Client: Which surface of the target does this binder cover?

Consultant: A mostly helical face, mixing hydrophobic and charged side chains, on a TorD family molecular chaperone from Desulfolutivibrio. All structures and binding effects here are computed estimates that experiments would have to confirm.

Client: The target sequence is: MIPLEPISLETKLFFLSAVEFGSRLFRGPVAPDRQGMAEWLELVTLAPAELVNMLPDDRPVLPGMEPDFALPALLARLTEMDDATQASQLPEAFARLFGPGAAPGAVPGADGAMPLMAHQLALDLEYLIALLAKGFLGGAPDMAAQAGAMCRDVLAPRLADLEGRLAAGDHTGVFATAAAVMLHVVRDLGQKL

The starting 81-residue minibinder is: MKVKYYGVELDIENNPELIEMLYLEAKVTAKAGVKRVLKYIEEGEYEKAKRLAERTEKMVDKKMKLAEELLKELIEMIKEE

Structure prediction before any mutation:
């Protein structure tokens, strides 16, 4: 049996940053004011470029990750939208897919479950962040092991389901592609931990 | 001494890698910012390039200041022994 390689500090930073992106994306603009919306929009539009720059230059497909890792595609999708289009379309699409008034059948693939799925996913990713921070940086290898199990047993199946629903219902392609990114990240974490 | 990082309180005495992680974050933020600024310049998007450069500098300074404060506090703790 080949021993598992230690996870580099750079890779730990990538995982923490990617899971935080997913948590905040699916939580949505939680603040009731204009500042909260602006902060969420900034995260959604800028974080993918930062994440790409955390990957090694020689790694367009991470070892043990899906061959079609979706992060470059997410960045390309956002880059094709100008600032005004991002500001108008992304909050509207989030509200249609995941907002409190999202109705069954309002978009293809929406069955009324997606708002709860996104909310629960955001909470689960917040919990995953805590496990990873303690496991990677707090000297708690049992917390890293729990993170791996959560990724394999809970998050990967939920993200695969959500990605499938978004493929039919997300006309912007941003949330569908982001779900694919998160699925790939979660599968990689599940494999490594 | 405890620091909140990714929503979790971590103790720097028991988590020395936290200081290194904060320096790494600053380095990655700077590298990403420079790459994007240069891309905006190549595309002729000079106002975006300027705003991004200013934002990148502020984020890097914030992360560097936190890391420096934590390192100074750790050094002071060692001296008191």
């Amino acid at each position: 049996m080949i021993p598992l390689e230690p996870i580099s500090l750079e890779t730990k930073l990538f995982f923490l940053s990617a899971v935080e992106f997913g948590s905040r994306l699916f939580r949505g603009p939680v603040a009731p004011d204009r500042q909260g919306m602006a902060e969420w929009l900034e995260l959604v539009t800028l974080a993918p470029a930062e994440l790409v720059n955390m990957l090694p230059d020689d790694r367009p497909v991470l070892p043990g990750m899906e061959p079609d890792f979706a992060l470059p595609a997410l960045l390309a999708r956002l880059t094709e939208m100008d600032d005004a289009t991002q500001a108008s379309q992304l909050p509207e699409a989030f509200a249609r897919l995941f907002g409190p008034g999202a109705a069954p059948g309002a978009v293809p693939g929406a069955d009324g479950a997606m708002p709860l799925m996104a909310h629960q996913l955001a909470l689960d990713l917040e919990y995953l962040i805590a496990l990873l921070a303690k496991g990677f940086l707090g000297g708690a290898p049992d917390m890293a092991a729990q993170a791996g199990a959560m990724c394999r047993d809970v998050l990967a199946p939920r993200l695969a389901d959500l990605e499938g629903r978004l493929a039919a219902g997300d006309h912007t392609g941003v949330f569908a592609t982001a779900a694919a990114v998160m699925l790939h990240v979660v599968r990689d974490l599940g494999q490594k931990l | 001494m405890k620091v909140k990082y990714y929503g979790v309180e971590l103790d720097i005495e028991n988590n020395p890698e936290l200081i290194e992680m904060l320096y790494l974050e600053a380095k990655v933020t700077a590298k990403a910012g420079v790459k994007r600024v240069l891309k905006y310049i190549e595309e002729g998007e000079y106002e975006k390039a300027k705003r991004l450069a200013e934002r990148t500098e502020k984020m890097v300074d914030k992360k560097m200041k936190l890391a420096e404060e934590l390192l100074k506090e750790l050094i002071e703790m060692i001296k008191e022994e």

Each round changes the template, the best binder so far. First, K35 in binder helix 1 hydrogen-bonds to target N53. How would you characterise K35→R?

Consultant: Neutral: predicted binding is unaltered. Arginine keeps that bond, so either donor seems to serve. The template keeps lysine.

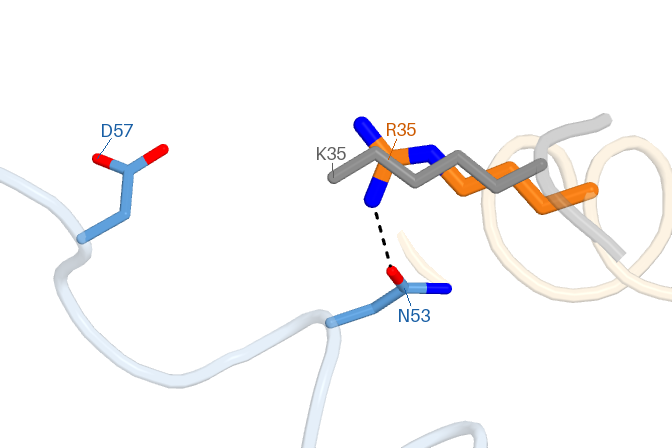
K35→R near target N53 and D57, with the old side chain gray, the new one orange and target residues blue. Here and below, any dashes link polar atoms that lie close in one sampled model; the text counts only contacts that most of the models share.

Client: L24, also in helix 1, rests against target E10 and L13. Is L24→K + K35→T worth synthesizing for tighter binding?

Consultant: No, it is predicted to bind worse, with no reliable placement on the target. A charge beside target L13 could be responsible, as could threonine falling short of N53.

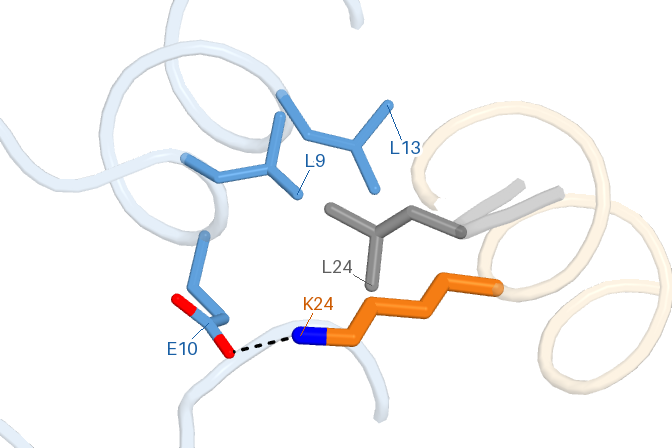
L24→K near target L9, E10 and L13.

Client: Y5, in the binder's first strand, lies against target L137. What is your verdict on Y5→E?

Consultant: Unfavourable; predicted binding goes down and the binding geometry becomes uncertain. Glutamate is probably a poor substitute for a ring covering leucine.

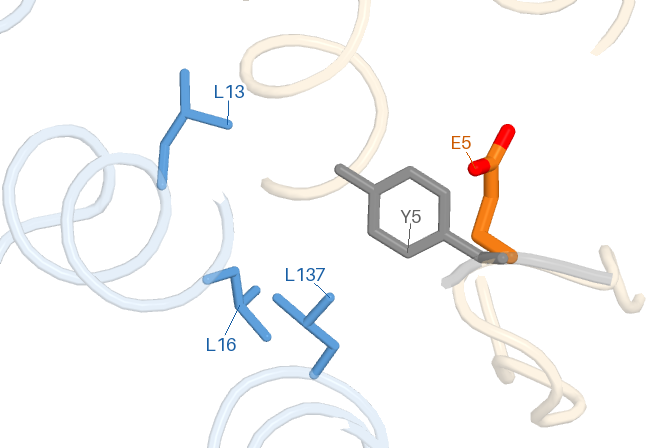
Y5→E near target L13, L16 and L137.

Client: The binder's E20, in helix 1, touches target L9. What does E20→R do?

Consultant: Predicted binding is unaltered, so glutamate stays. Arginine also touches L9, suggesting the contact depends on the side chain's carbon stem more than its charge.

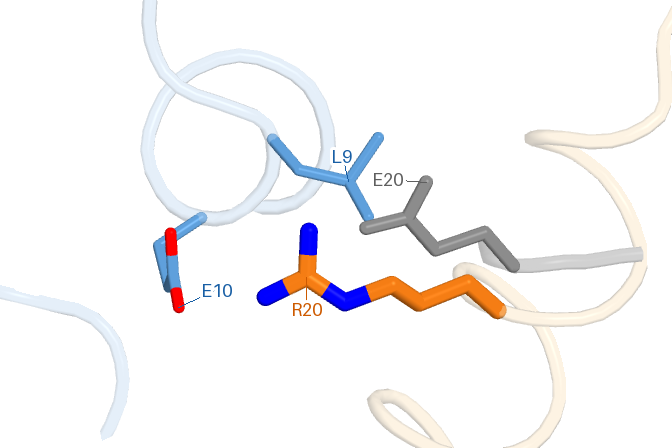
E20→R near target L9 and E10.

Client: N15, in a binder loop, sits against target L137 and G138. Is N15→A worth making?

Consultant: Likely yes: predicted binding improves, and it enters the template. Alanine only grazes L137, so new contacts don't explain the gain. Removing a polar amide beside leucine may help.

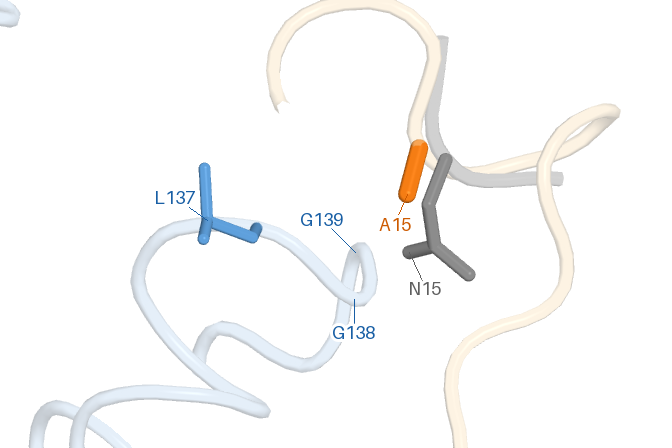
N15→A near target L137, G138 and G139.

Client: M21, in helix 1, contacts target L9, K12, L13 and L137. Your verdict on M21→Q?

Consultant: Neutral; predicted binding is flat, and methionine stays. The binder shifts, with glutamine meeting target L9, E10 and L13. Binder E17 loses its salt bridge to target K12, while new contacts from binder L10 and L18 may compensate.

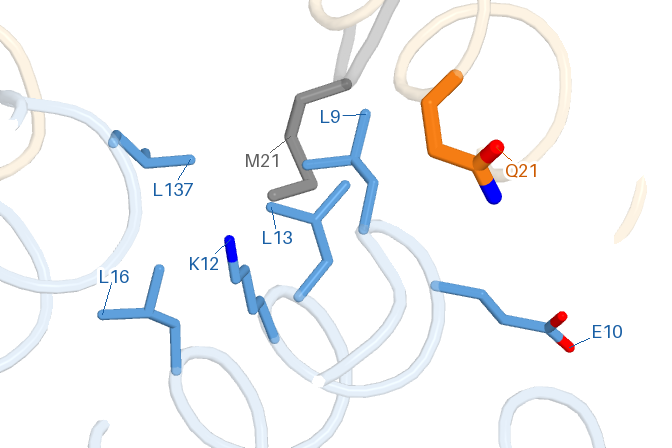
M21→Q near target L9, E10, K12, L13, L16 and L137.

Client: In this template, L24 touches target L9, E10 and L13. How would you characterise L24→E?

Consultant: Strongly unfavourable: predicted binding suffers badly, and no dependable complex emerges. Both charged replacements at 24 appear in weaker designs, suggesting these target leucines need a hydrophobic partner. Glutamate may also repel target E10.

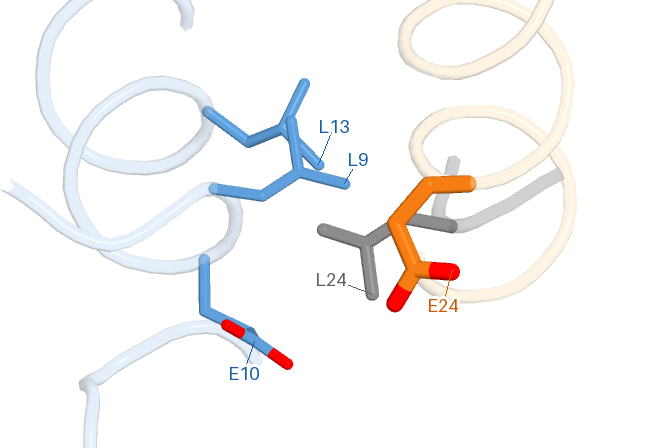
L24→E near target L9, E10 and L13.

Client: R36, in helix 1, has no consistent target contact. Is R36→L worth synthesizing?

Consultant: Probably yes; it is predicted to bind better and joins the template. Leucine brushes target T45, A49 and T79, while binder V28 and T29 gain contact with target E50, the latter through a hydrogen bond. A compact nonpolar side chain may let the helix settle more snugly.

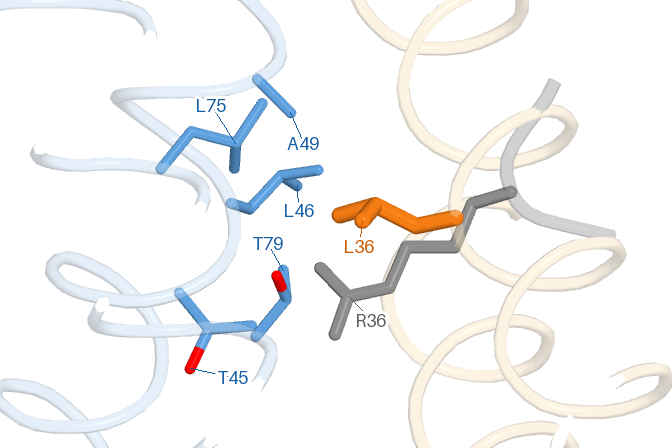
R36→L near target T45, L46, A49, L75 and T79.

Client: K39, further along that helix, leans on target T79. What verdict does K39→D get?

Consultant: Neutral; predicted binding is flat, so lysine remains. Aspartate loses T79, and binder K48 loses some contact with target M81 and D83. Those particular contacts seem dispensable.

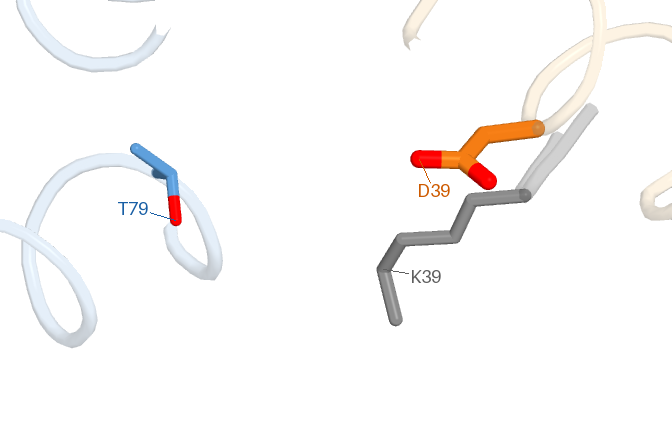
K39→D near target T79.

Client: V8, in strand 2, nestles against target A130, A133 and K134. K48, in helix 2, forms a salt bridge with target D83 and hydrogen-bonds to the M81 backbone. What is the effect of V8→Y + K48→L?

Consultant: Predicted binding suffers severely, leaving no trustworthy docked structure. Tyrosine may be too bulky for valine's site, and leucine cannot make lysine's polar bonds. Either or both could be responsible.

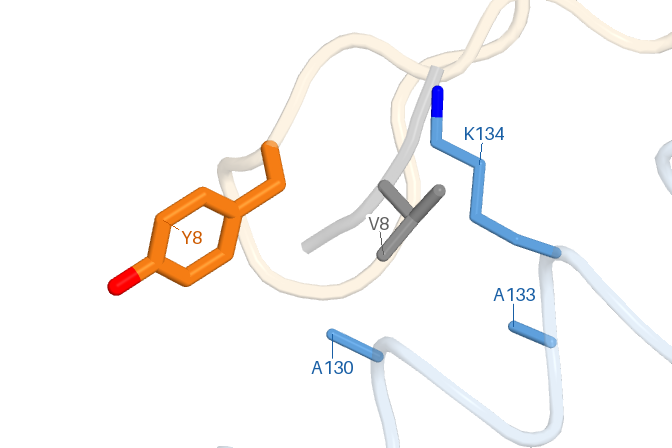
V8→Y near target A130, A133 and K134, with the variant overlaid on the earlier design's pose.

Client: E17, in helix 1, touches target L9 and L137 and pairs with K12. R51, in helix 2, pairs with target D83. Is E17→L + R51→S worth making?

Consultant: No, expect weaker binding. Leucine keeps the hydrophobic contacts, but both salt bridges vanish, as does one from binder K63 to target E50. Their combined loss plausibly explains the drop.

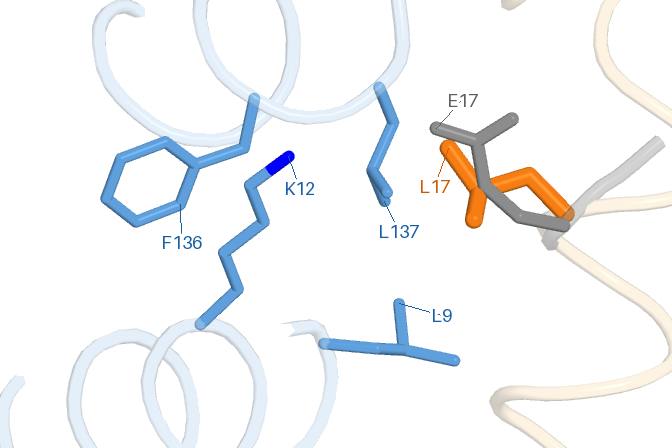
E17→L near target L9, K12, F136 and L137.

Client: Y6, in a binder loop, contacts target L16, E20 and I129. Your verdict on Y6→M?

Consultant: Favourable; predicted binding goes up, and the template adopts it. Methionine keeps those partners, while binder V8 gains target I129 and binder L10 gains A133. A slimmer, flexible side chain may let the neighbouring strand sit closer.

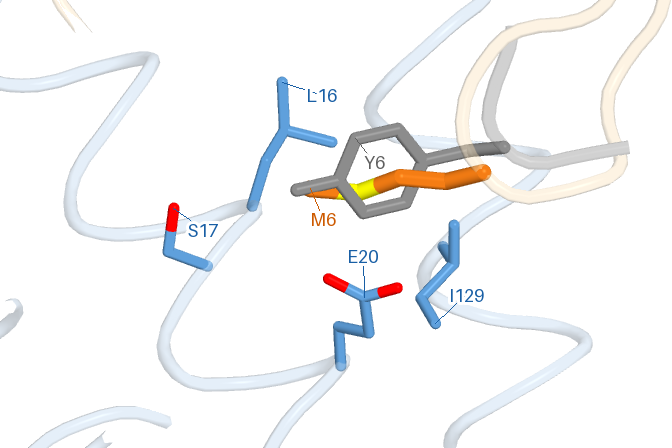
Y6→M near target L16, S17, E20 and I129.

Client: M21 now touches target L9, K12, L13, L16 and L137, while E43, in the same helix, skims target T79. How would you characterise M21→L + E43→K?

Consultant: Favourable: predicted binding improves, and both carry forward. Leucine concentrates on target L9, L13 and L137, and lysine hydrogen-bonds to the T79 backbone. Leucine may fit more neatly, or lysine may suit the acidic neighbourhood; the credit cannot be divided.

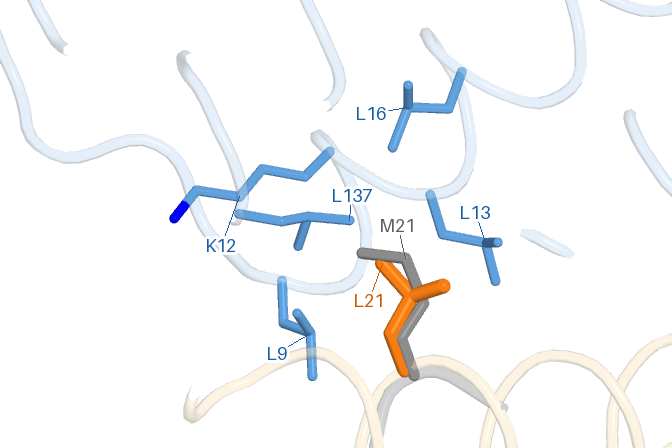
M21→L near target L9, K12, L13, L16 and L137.

Client: N14, in a binder loop, grazes target L137, G138 and G139. E25, in helix 1, touches target L13. Is N14→D + E25→Q worth synthesizing?

Consultant: Probably not; predicted binding looks unchanged, so the template stands. Both keep their contacts, as similar shapes might. Binder Y40 gains a hydrogen bond to target D82, perhaps offsetting contacts that binder K39 and K43 lose with target T79.

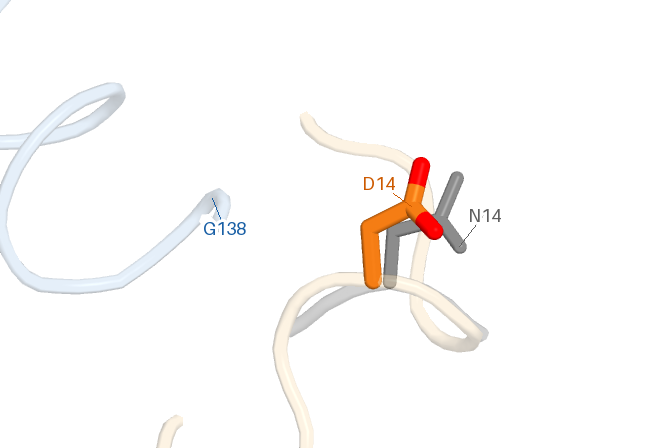
N14→D near target G138.

Client: And your verdict on N14→D alone, at that same light contact?

Consultant: Neutral; predicted binding is flat, and asparagine stays. Aspartate skims the same residues, probably too loosely for charge to matter. That suggests E25→Q has little effect either.

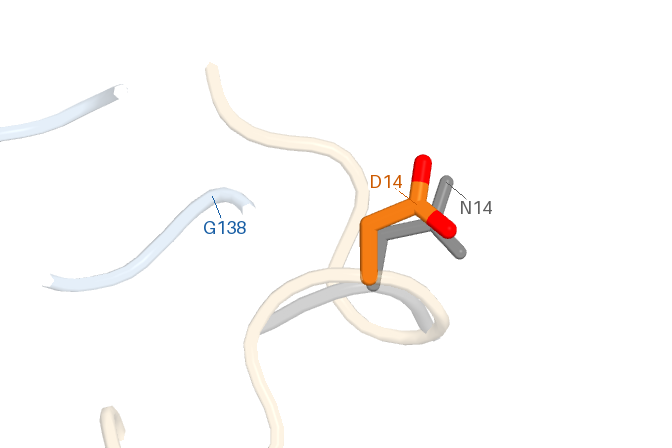
N14→D as a single change near target G138.

Client: E45, in the loop between the binder's helices, makes no lasting target contact. What does E45→K do?

Consultant: Predicted binding is unaltered, so it is left out. Lysine hydrogen-bonds to the target's M81 backbone and binder K48 to target Q86, but binder R51 loses its bridge to target D83. The gains and loss may cancel.

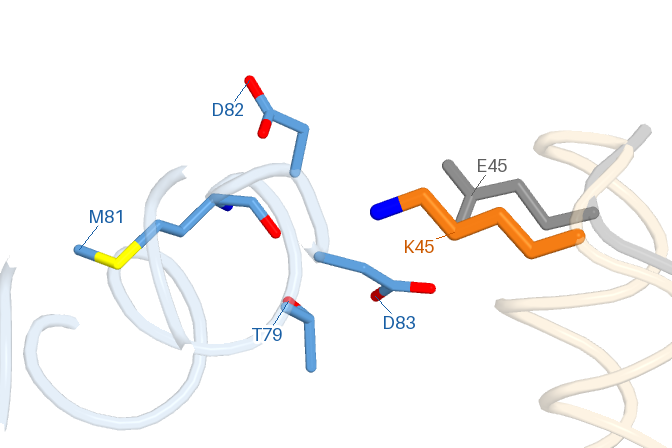
E45→K near target T79, M81, D82 and D83.

Client: Which design comes out best?

Consultant: The template carrying Y6→M + N15→A + M21→L + R36→L + E43→K. It is predicted to bind far better than the start, with a confidently modelled interface.

Its sequence is: MKVKYMGVELDIENAPELIELLYLEAKVTAKAGVKLVLKYIEKGEYEKAKRLAERTEKMVDKKMKLAEELLKELIEMIKEE

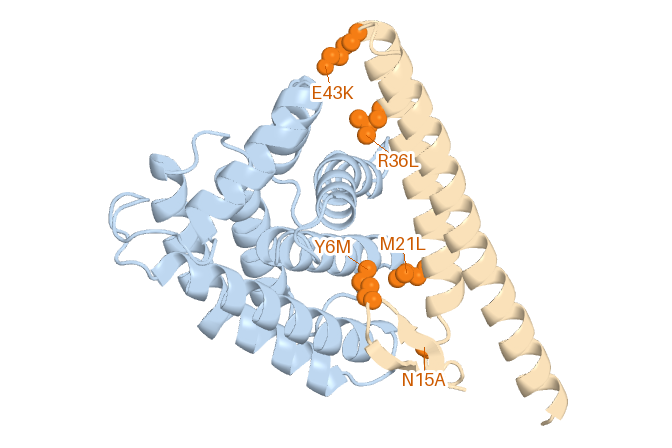
The final complex, with the target pale blue, the binder pale orange and side chains that differ from the start as orange spheres.

Client: So what does this target want from a binder?

Consultant: The predictions favor hydrophobic cover for target L9, L13, L16, I129 and L137. On the binder, that means tyrosine at 5, methionine at 6 and leucine at 24, with valine at 8 and leucine at 21 supported less directly. They also favor alanine at 15 and leucine at 36, beside target A49.

Around that, the preferred design pairs binder E17 with target K12, binder K48 and R51 with target D83, and binder K43 with the target's T79 backbone, though none of these is tested alone. Binder positions 14, 20, 39 and 45 tolerate the charge changes tried, and 35 accepts lysine or arginine.

The predictions argue against glutamate at 5 or 24. On the evidence of paired changes, also avoid lysine at 24, combining bulk at 8 with loss of K48, and removing the salt bridges at 17 and 51 together.